Engineer: The target is a thioesterase from Acidimicrobiia, possibly just one domain of it. The site spans a strand and neighbouring helices, and our minibinder has 63 residues.

Target sequence: MSNSPLAVYRASVLESWIDYNGHMNEGYYAVAFGDATDAYLIHAGFDDRYRIDIGGTFYTVETHIRYLRELQLGDPLLFRTTVLGVDAKKLHLFHSMVHETAGFEAATQEAFLLHVDMGVAKVTPMADDLLGSMESDRDAHSHHWPEGAGNSIRSLRSSQ

Starting binder: MSDRPFRKEMTFRLERLPDGTYKAHVEGSFFEPTDDPELAAKQRKEIIRLFAEIMMKLLLRPR

Analyst: All structures and binding effects discussed here are computed, not measured. The binder's first strand pairs with the target backbone from Val61 to Tyr67, its helix lies across target Ala30 and Val31, and its tail reaches target Asp38.

Engineer: With that as the working design, what does p.Arg13Met do?

Analyst: It is predicted to impair binding and is dropped. Binder Arg13, on the pairing strand, rests against target Glu62, while the methionine candidate has no reliable placement. Losing a positive charge beside that acid may be the cause.

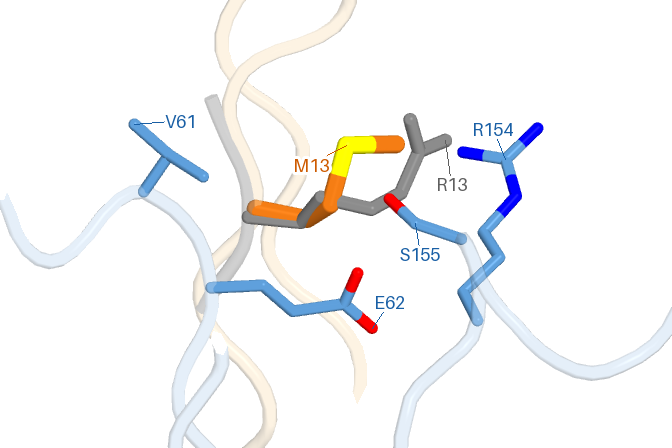
The p.Arg13Met replacement near target Glu62 and Arg154, with the old side chain gray, the new orange and target residues blue. Only one of the repeated predictions is pictured each time, with dashes for its possible hydrogen bonds; some don't hold up in repeat predictions, and the text doesn't count them.

Engineer: And p.Phe6Ile?

Analyst: Predicted binding is essentially unchanged, so Phe6 stays. This binder loop residue only grazes target Leu68. Isoleucine bonds to Leu68 through the backbone and contacts target Tyr67 through Arg69, without evident benefit.

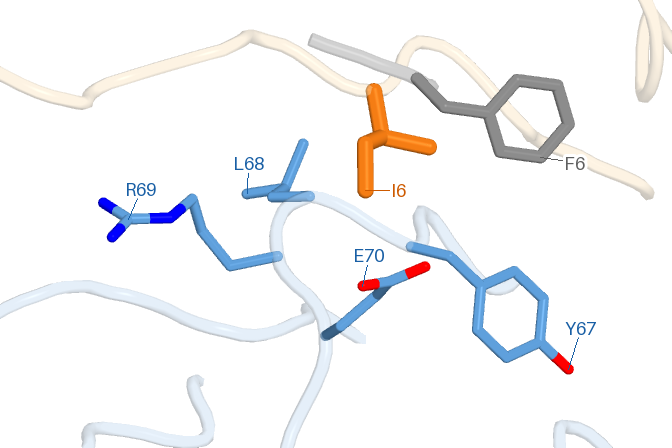
The p.Phe6Ile replacement beside target Tyr67, Leu68 and Arg69.

Engineer: What about p.Arg7Val, p.Phe12Tyr and p.Arg63Asn together?

Analyst: That candidate is less likely to bind, by the model, and is set aside. Beforehand, binder Arg7 sits near the like-charged target Arg66, Phe12 pairs with target Thr63, and Arg63 forms a salt bridge with target Asp38. Asparagine cannot keep that bridge, a plausible cost, but the new arrangement is uncertain.

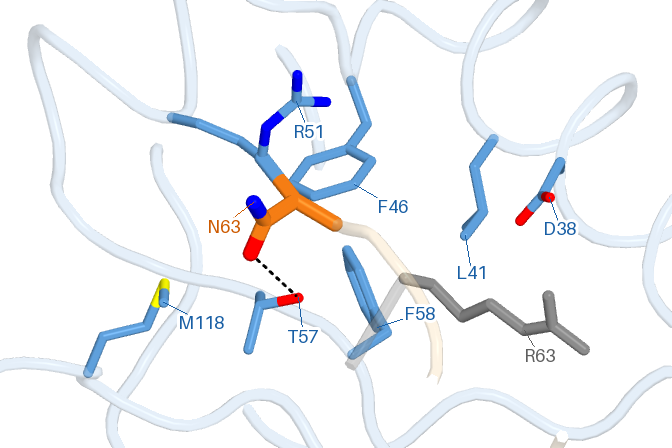
The p.Arg63Asn replacement among target Asp38, Arg51 and Phe58.

Engineer: How does p.Arg61Val fare?

Analyst: It is predicted to improve binding and enters the working design. Either residue in this tail position merely brushes target Phe58 and Tyr59, so local contacts don't explain the gain. Elsewhere, binder Lys57 gains contact with target Tyr28, and Leu58 with target Ala30, while some other packing is lost.

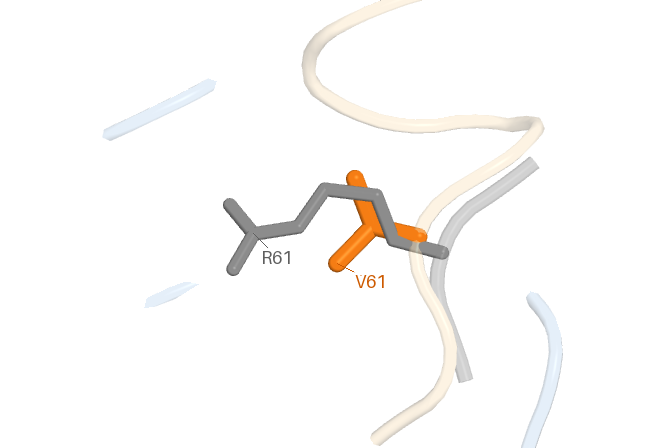
The p.Arg61Val replacement, with no target residue near enough to draw.

Engineer: Take p.Phe12Leu, p.Arg13Phe and p.Glu53Ala.

Analyst: They are predicted to impair binding severely, and none is kept. Binder Phe12 and Arg13 meet target Thr63 and Glu62, and Glu53 on the helix meets target Gly27. No dependable complex emerges afterwards. Removing Arg13 is again a suspect, though not isolated here.

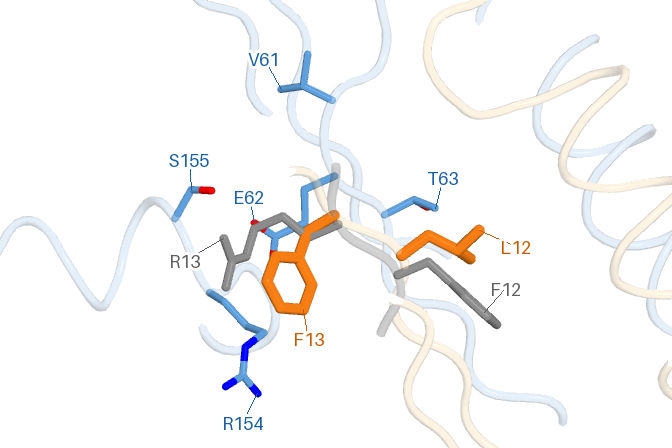
The p.Arg13Phe and p.Phe12Leu replacements near target Glu62 and Thr63.

Engineer: What of p.Lys57Glu, p.Val61Arg and p.Pro62Lys?

Analyst: The model makes binding much less likely, so the working design stands. The binder shifts. Its residue 57 trades target Tyr28 and Val31 for Ala30, and residue 62 leaves target Tyr59. Arg61 gains salt bridges to target Asp35 and Asp38, which apparently cannot compensate.

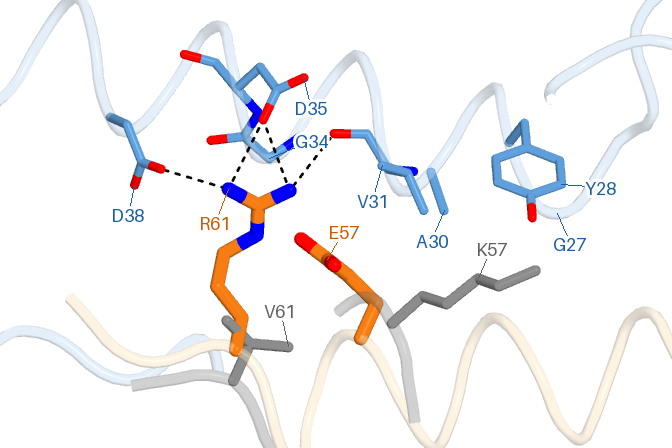
The p.Val61Arg and p.Lys57Glu replacements near target Val31, Asp35 and Asp38.

Engineer: And p.Phe6Ile, p.Arg7Val and p.Leu59Ala?

Analyst: This candidate is more likely to bind, by the model, and becomes the working design. The binder repositions, with Ile6 against target Arg66 and Leu68. Val7 makes a backbone hydrogen bond to target Tyr67, and Ala59 makes one to target Thr60, where leucine only packed. Relieving repulsion from target Arg66 and shrinking a helix side chain may both help, but the credit can't be divided.

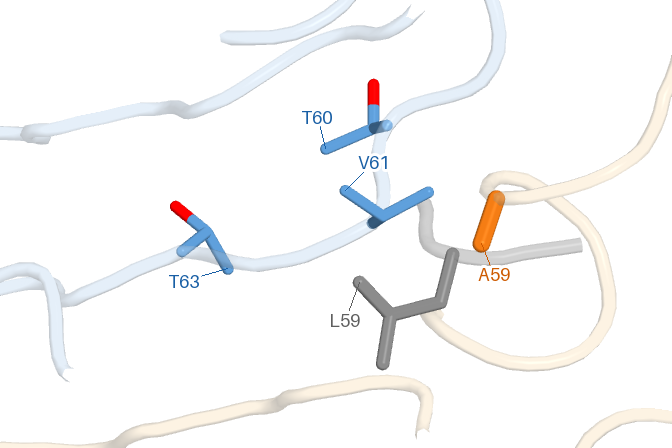
The p.Leu59Ala replacement beside target Thr60, Val61 and Thr63.

Engineer: What follows from p.Phe12Asp, p.Thr21Ser and p.Pro33Arg?

Analyst: They are predicted to impair binding greatly and are discarded. Binder Phe12 pairs with target Thr63, whereas Thr21 and Pro33 have no lasting target contact. The candidate can't be placed reliably; perhaps a charge at position 12 disrupts the paired strand.

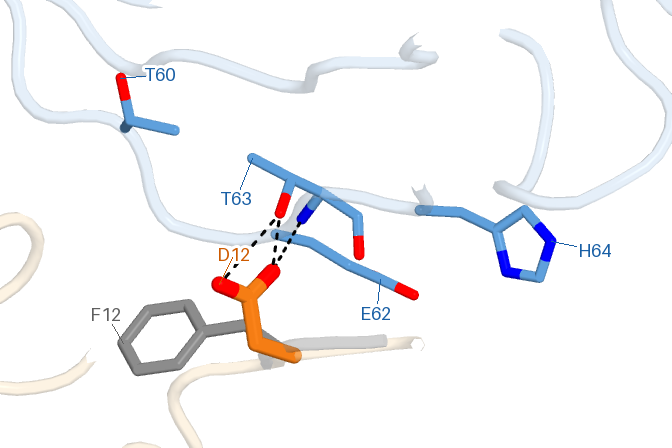
The p.Phe12Asp replacement near target Thr63 and His64.

Engineer: How about p.Arg4Tyr, p.Arg13Tyr and p.Pro62Ala?

Analyst: Binding becomes far less likely in the model, so nothing carries forward. Binder Arg4 lies near target Arg69, Arg13 against target Glu62, and Pro62 against target Thr57 and Met118. The new contacts are unresolved, but any relief of repulsion at position 4 seems outweighed.

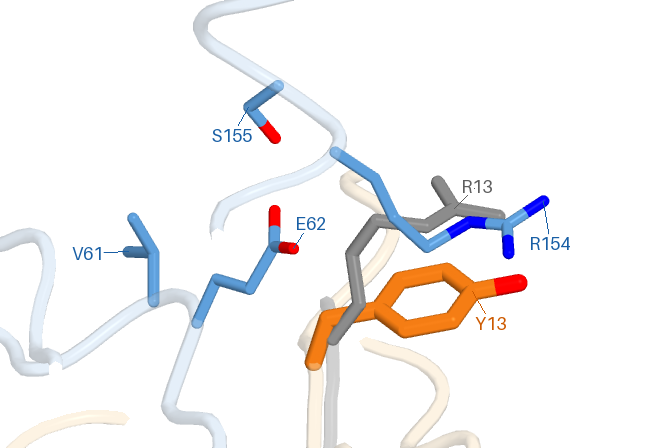
The p.Arg13Tyr replacement near target Glu62 and Arg154.

Engineer: Consider p.Ala24Pro with p.Pro33Arg.

Analyst: The pair is predicted to impair binding sharply and is left out. Neither binder position holds the target before or after, and only the contact of binder Thr11 with target His64 disappears, which explains little. Proline lacks a backbone amide hydrogen and might disturb the binder's second strand.

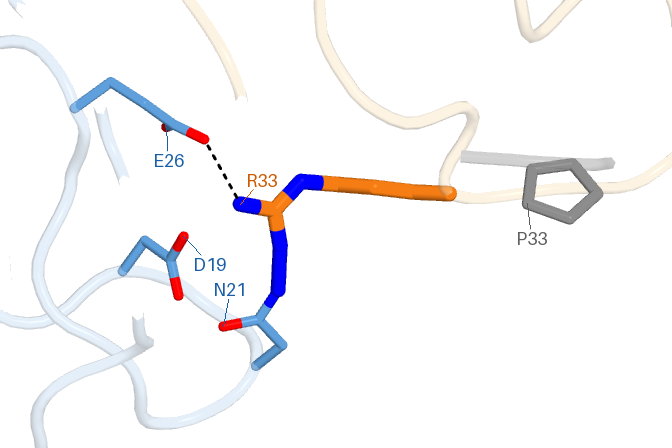
The p.Pro33Arg replacement with target Asp19, Asn21 and Glu26, the old binder overlaid on the new pose.

Engineer: What do p.Pro5Val, p.Lys8Phe and p.Ala59Thr do?

Analyst: By the model, they make binding much less likely, and the working design stays. Binder position 5 remains peripheral. Phe8 keeps the backbone pairing with target Tyr67 but forfeits lysine's salt bridge to target Glu26, and Thr59 loses the backbone bond to target Thr60. Either loss could matter.

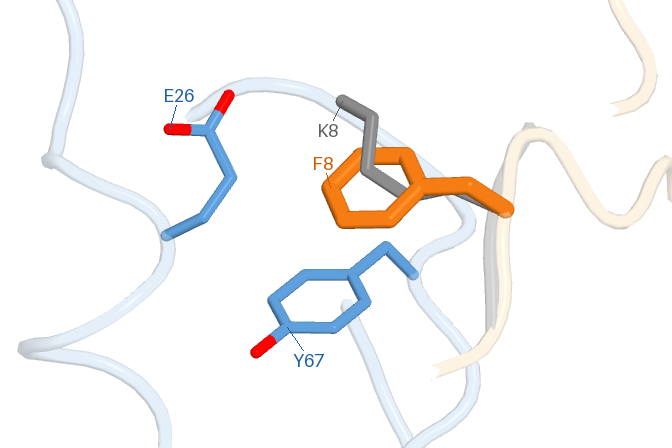
The p.Lys8Phe replacement beside target Glu26 and Tyr67.

Engineer: And p.Leu14Asn with p.Ile54Tyr?

Analyst: They are predicted to impair binding heavily, so both are dropped. Binder Leu14 pairs with and leans on target Val61, while Ile54 sits against target Gly27. No trustworthy placement results. Asparagine may sacrifice nonpolar packing, and tyrosine may crowd the helix.

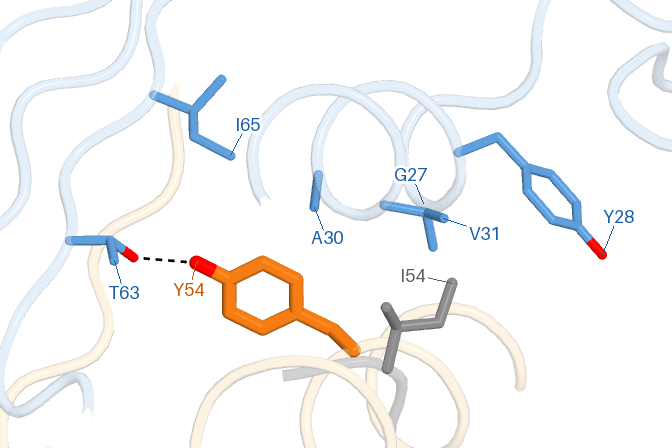
The p.Ile54Tyr replacement near target Gly27, Ala30 and Val31.

Engineer: What about p.Leu14Glu, p.Met55Val and p.Pro62Asn?

Analyst: The model finds this candidate far less likely to bind, and it is not kept. The original binder residues touch target Val61, Thr63 and Thr57 respectively. Their replacements' contacts are uncertain, though an acid beside nonpolar Val61 is plausibly costly.

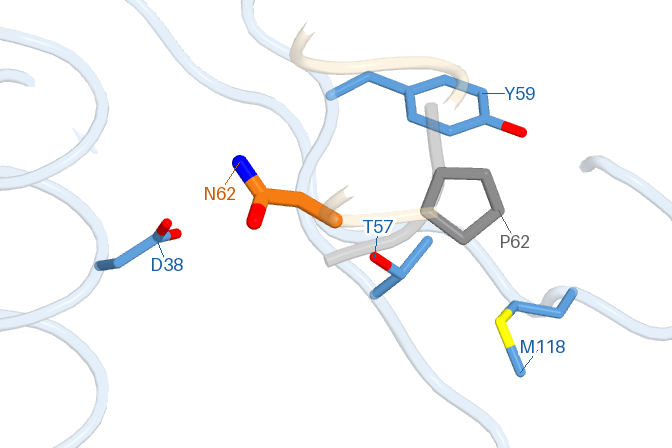
The p.Pro62Asn replacement near target Thr57 and Met118, with the candidate overlaid on the earlier pose.

Engineer: How do p.Glu9Tyr, p.Ala59Thr and p.Leu60Tyr compare?

Analyst: They are predicted to impair binding greatly, leaving the working design as it is. Binder Glu9 hydrogen-bonds to target His64, Ala59 bonds to target Thr60, and Leu60 rests on target Tyr59. The larger replacements may not fit, but no reliable structure shows this.

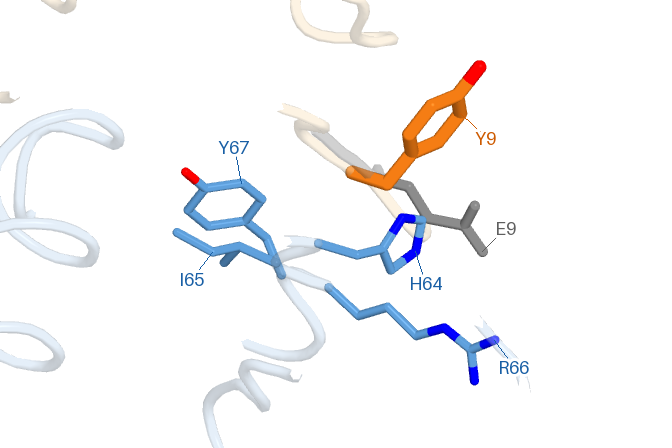
The p.Glu9Tyr replacement near target His64 and Arg66.

Engineer: And p.Thr11His with p.Val61Arg?

Analyst: Together they are predicted to improve binding, and both join the working design. Binder His11 keeps threonine's contact with target His64 and adds packing and a hydrogen bond to target Glu62. Arg61 forms a salt bridge to target Asp38, which valine cannot. Both suit these acidic patches, but since valine is favored earlier, arginine's value may depend on context, or histidine may supply the gain.

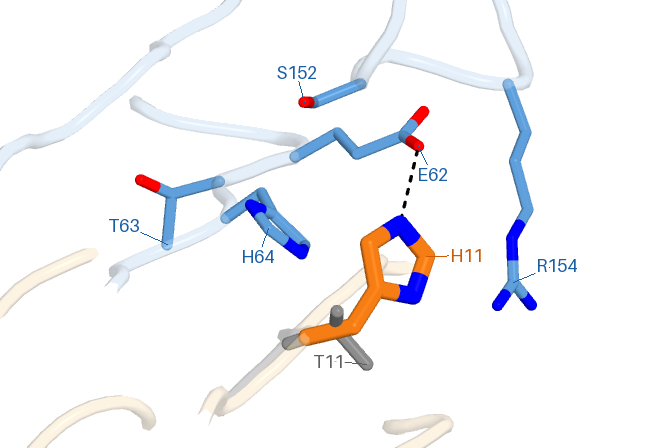
The p.Thr11His replacement beside target Glu62 and His64.

Engineer: What happens with p.Ile47Arg, p.Phe51Ile and p.Leu60Ile?

Analyst: Binding is far less likely, by the model, so these are set aside. On the binder helix, Arg47 turns packing against target Glu26 into a salt bridge, but Ile51 loses phenylalanine's contact with target Ile65. Position 60 still meets target Tyr59, while binder Glu9 loses its bridge to target Arg66. The losses seem to outweigh the new charge pair.

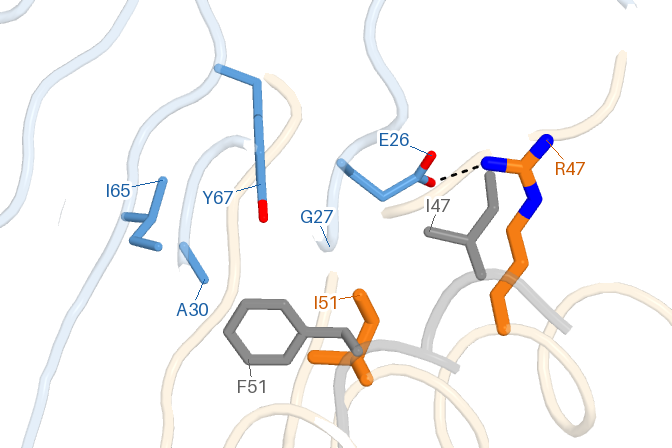
The p.Phe51Ile and p.Ile47Arg replacements near target Glu26 and Ile65.

Engineer: Which candidate is best overall?

Analyst: The one carrying p.Phe6Ile, p.Arg7Val, p.Thr11His and p.Leu59Ala, with Arg61 restored. By the model, it is far more likely to bind than the start.

Its sequence: MSDRPIVKEMHFRLERLPDGTYKAHVEGSFFEPTDDPELAAKQRKEIIRLFAEIMMKLALRPR

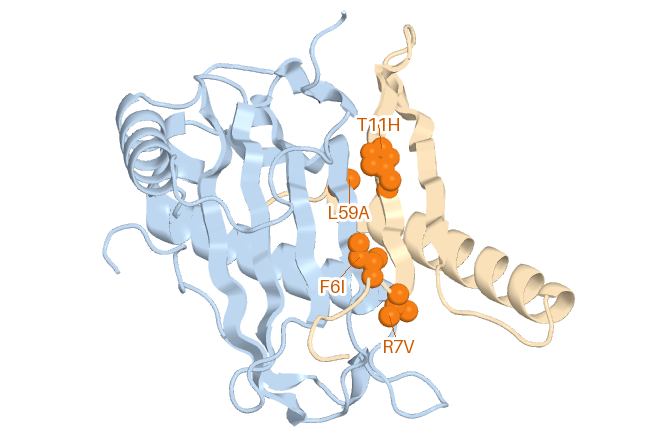
The whole final complex, with the target pale blue, the binder pale orange and side chains differing from the start as orange spheres.

Engineer: So what does this target want from a binder?

Analyst: The predictions favor a binder strand, positions 7 to 14, that pairs with the target backbone and complements its side chains: Lys8 for target Glu26, Glu9 for target Arg66, and His11 and Arg13 for target Glu62. They favor nonpolar residues at binder positions 6, 7, 12 and 14, a nonpolar helix face with Phe51, Ile54, Met55 and a small Ala59, and a tail offering Arg63 to target Asp38.

They disfavor removing the positive charges at binder positions 8, 13 and 63, putting polar residues at 12 or 14, adding bulk at 54 or 59, and placing proline in the second strand. Of those warnings, only the one for Arg13 rests on a lone replacement; the others are inferred from combinations.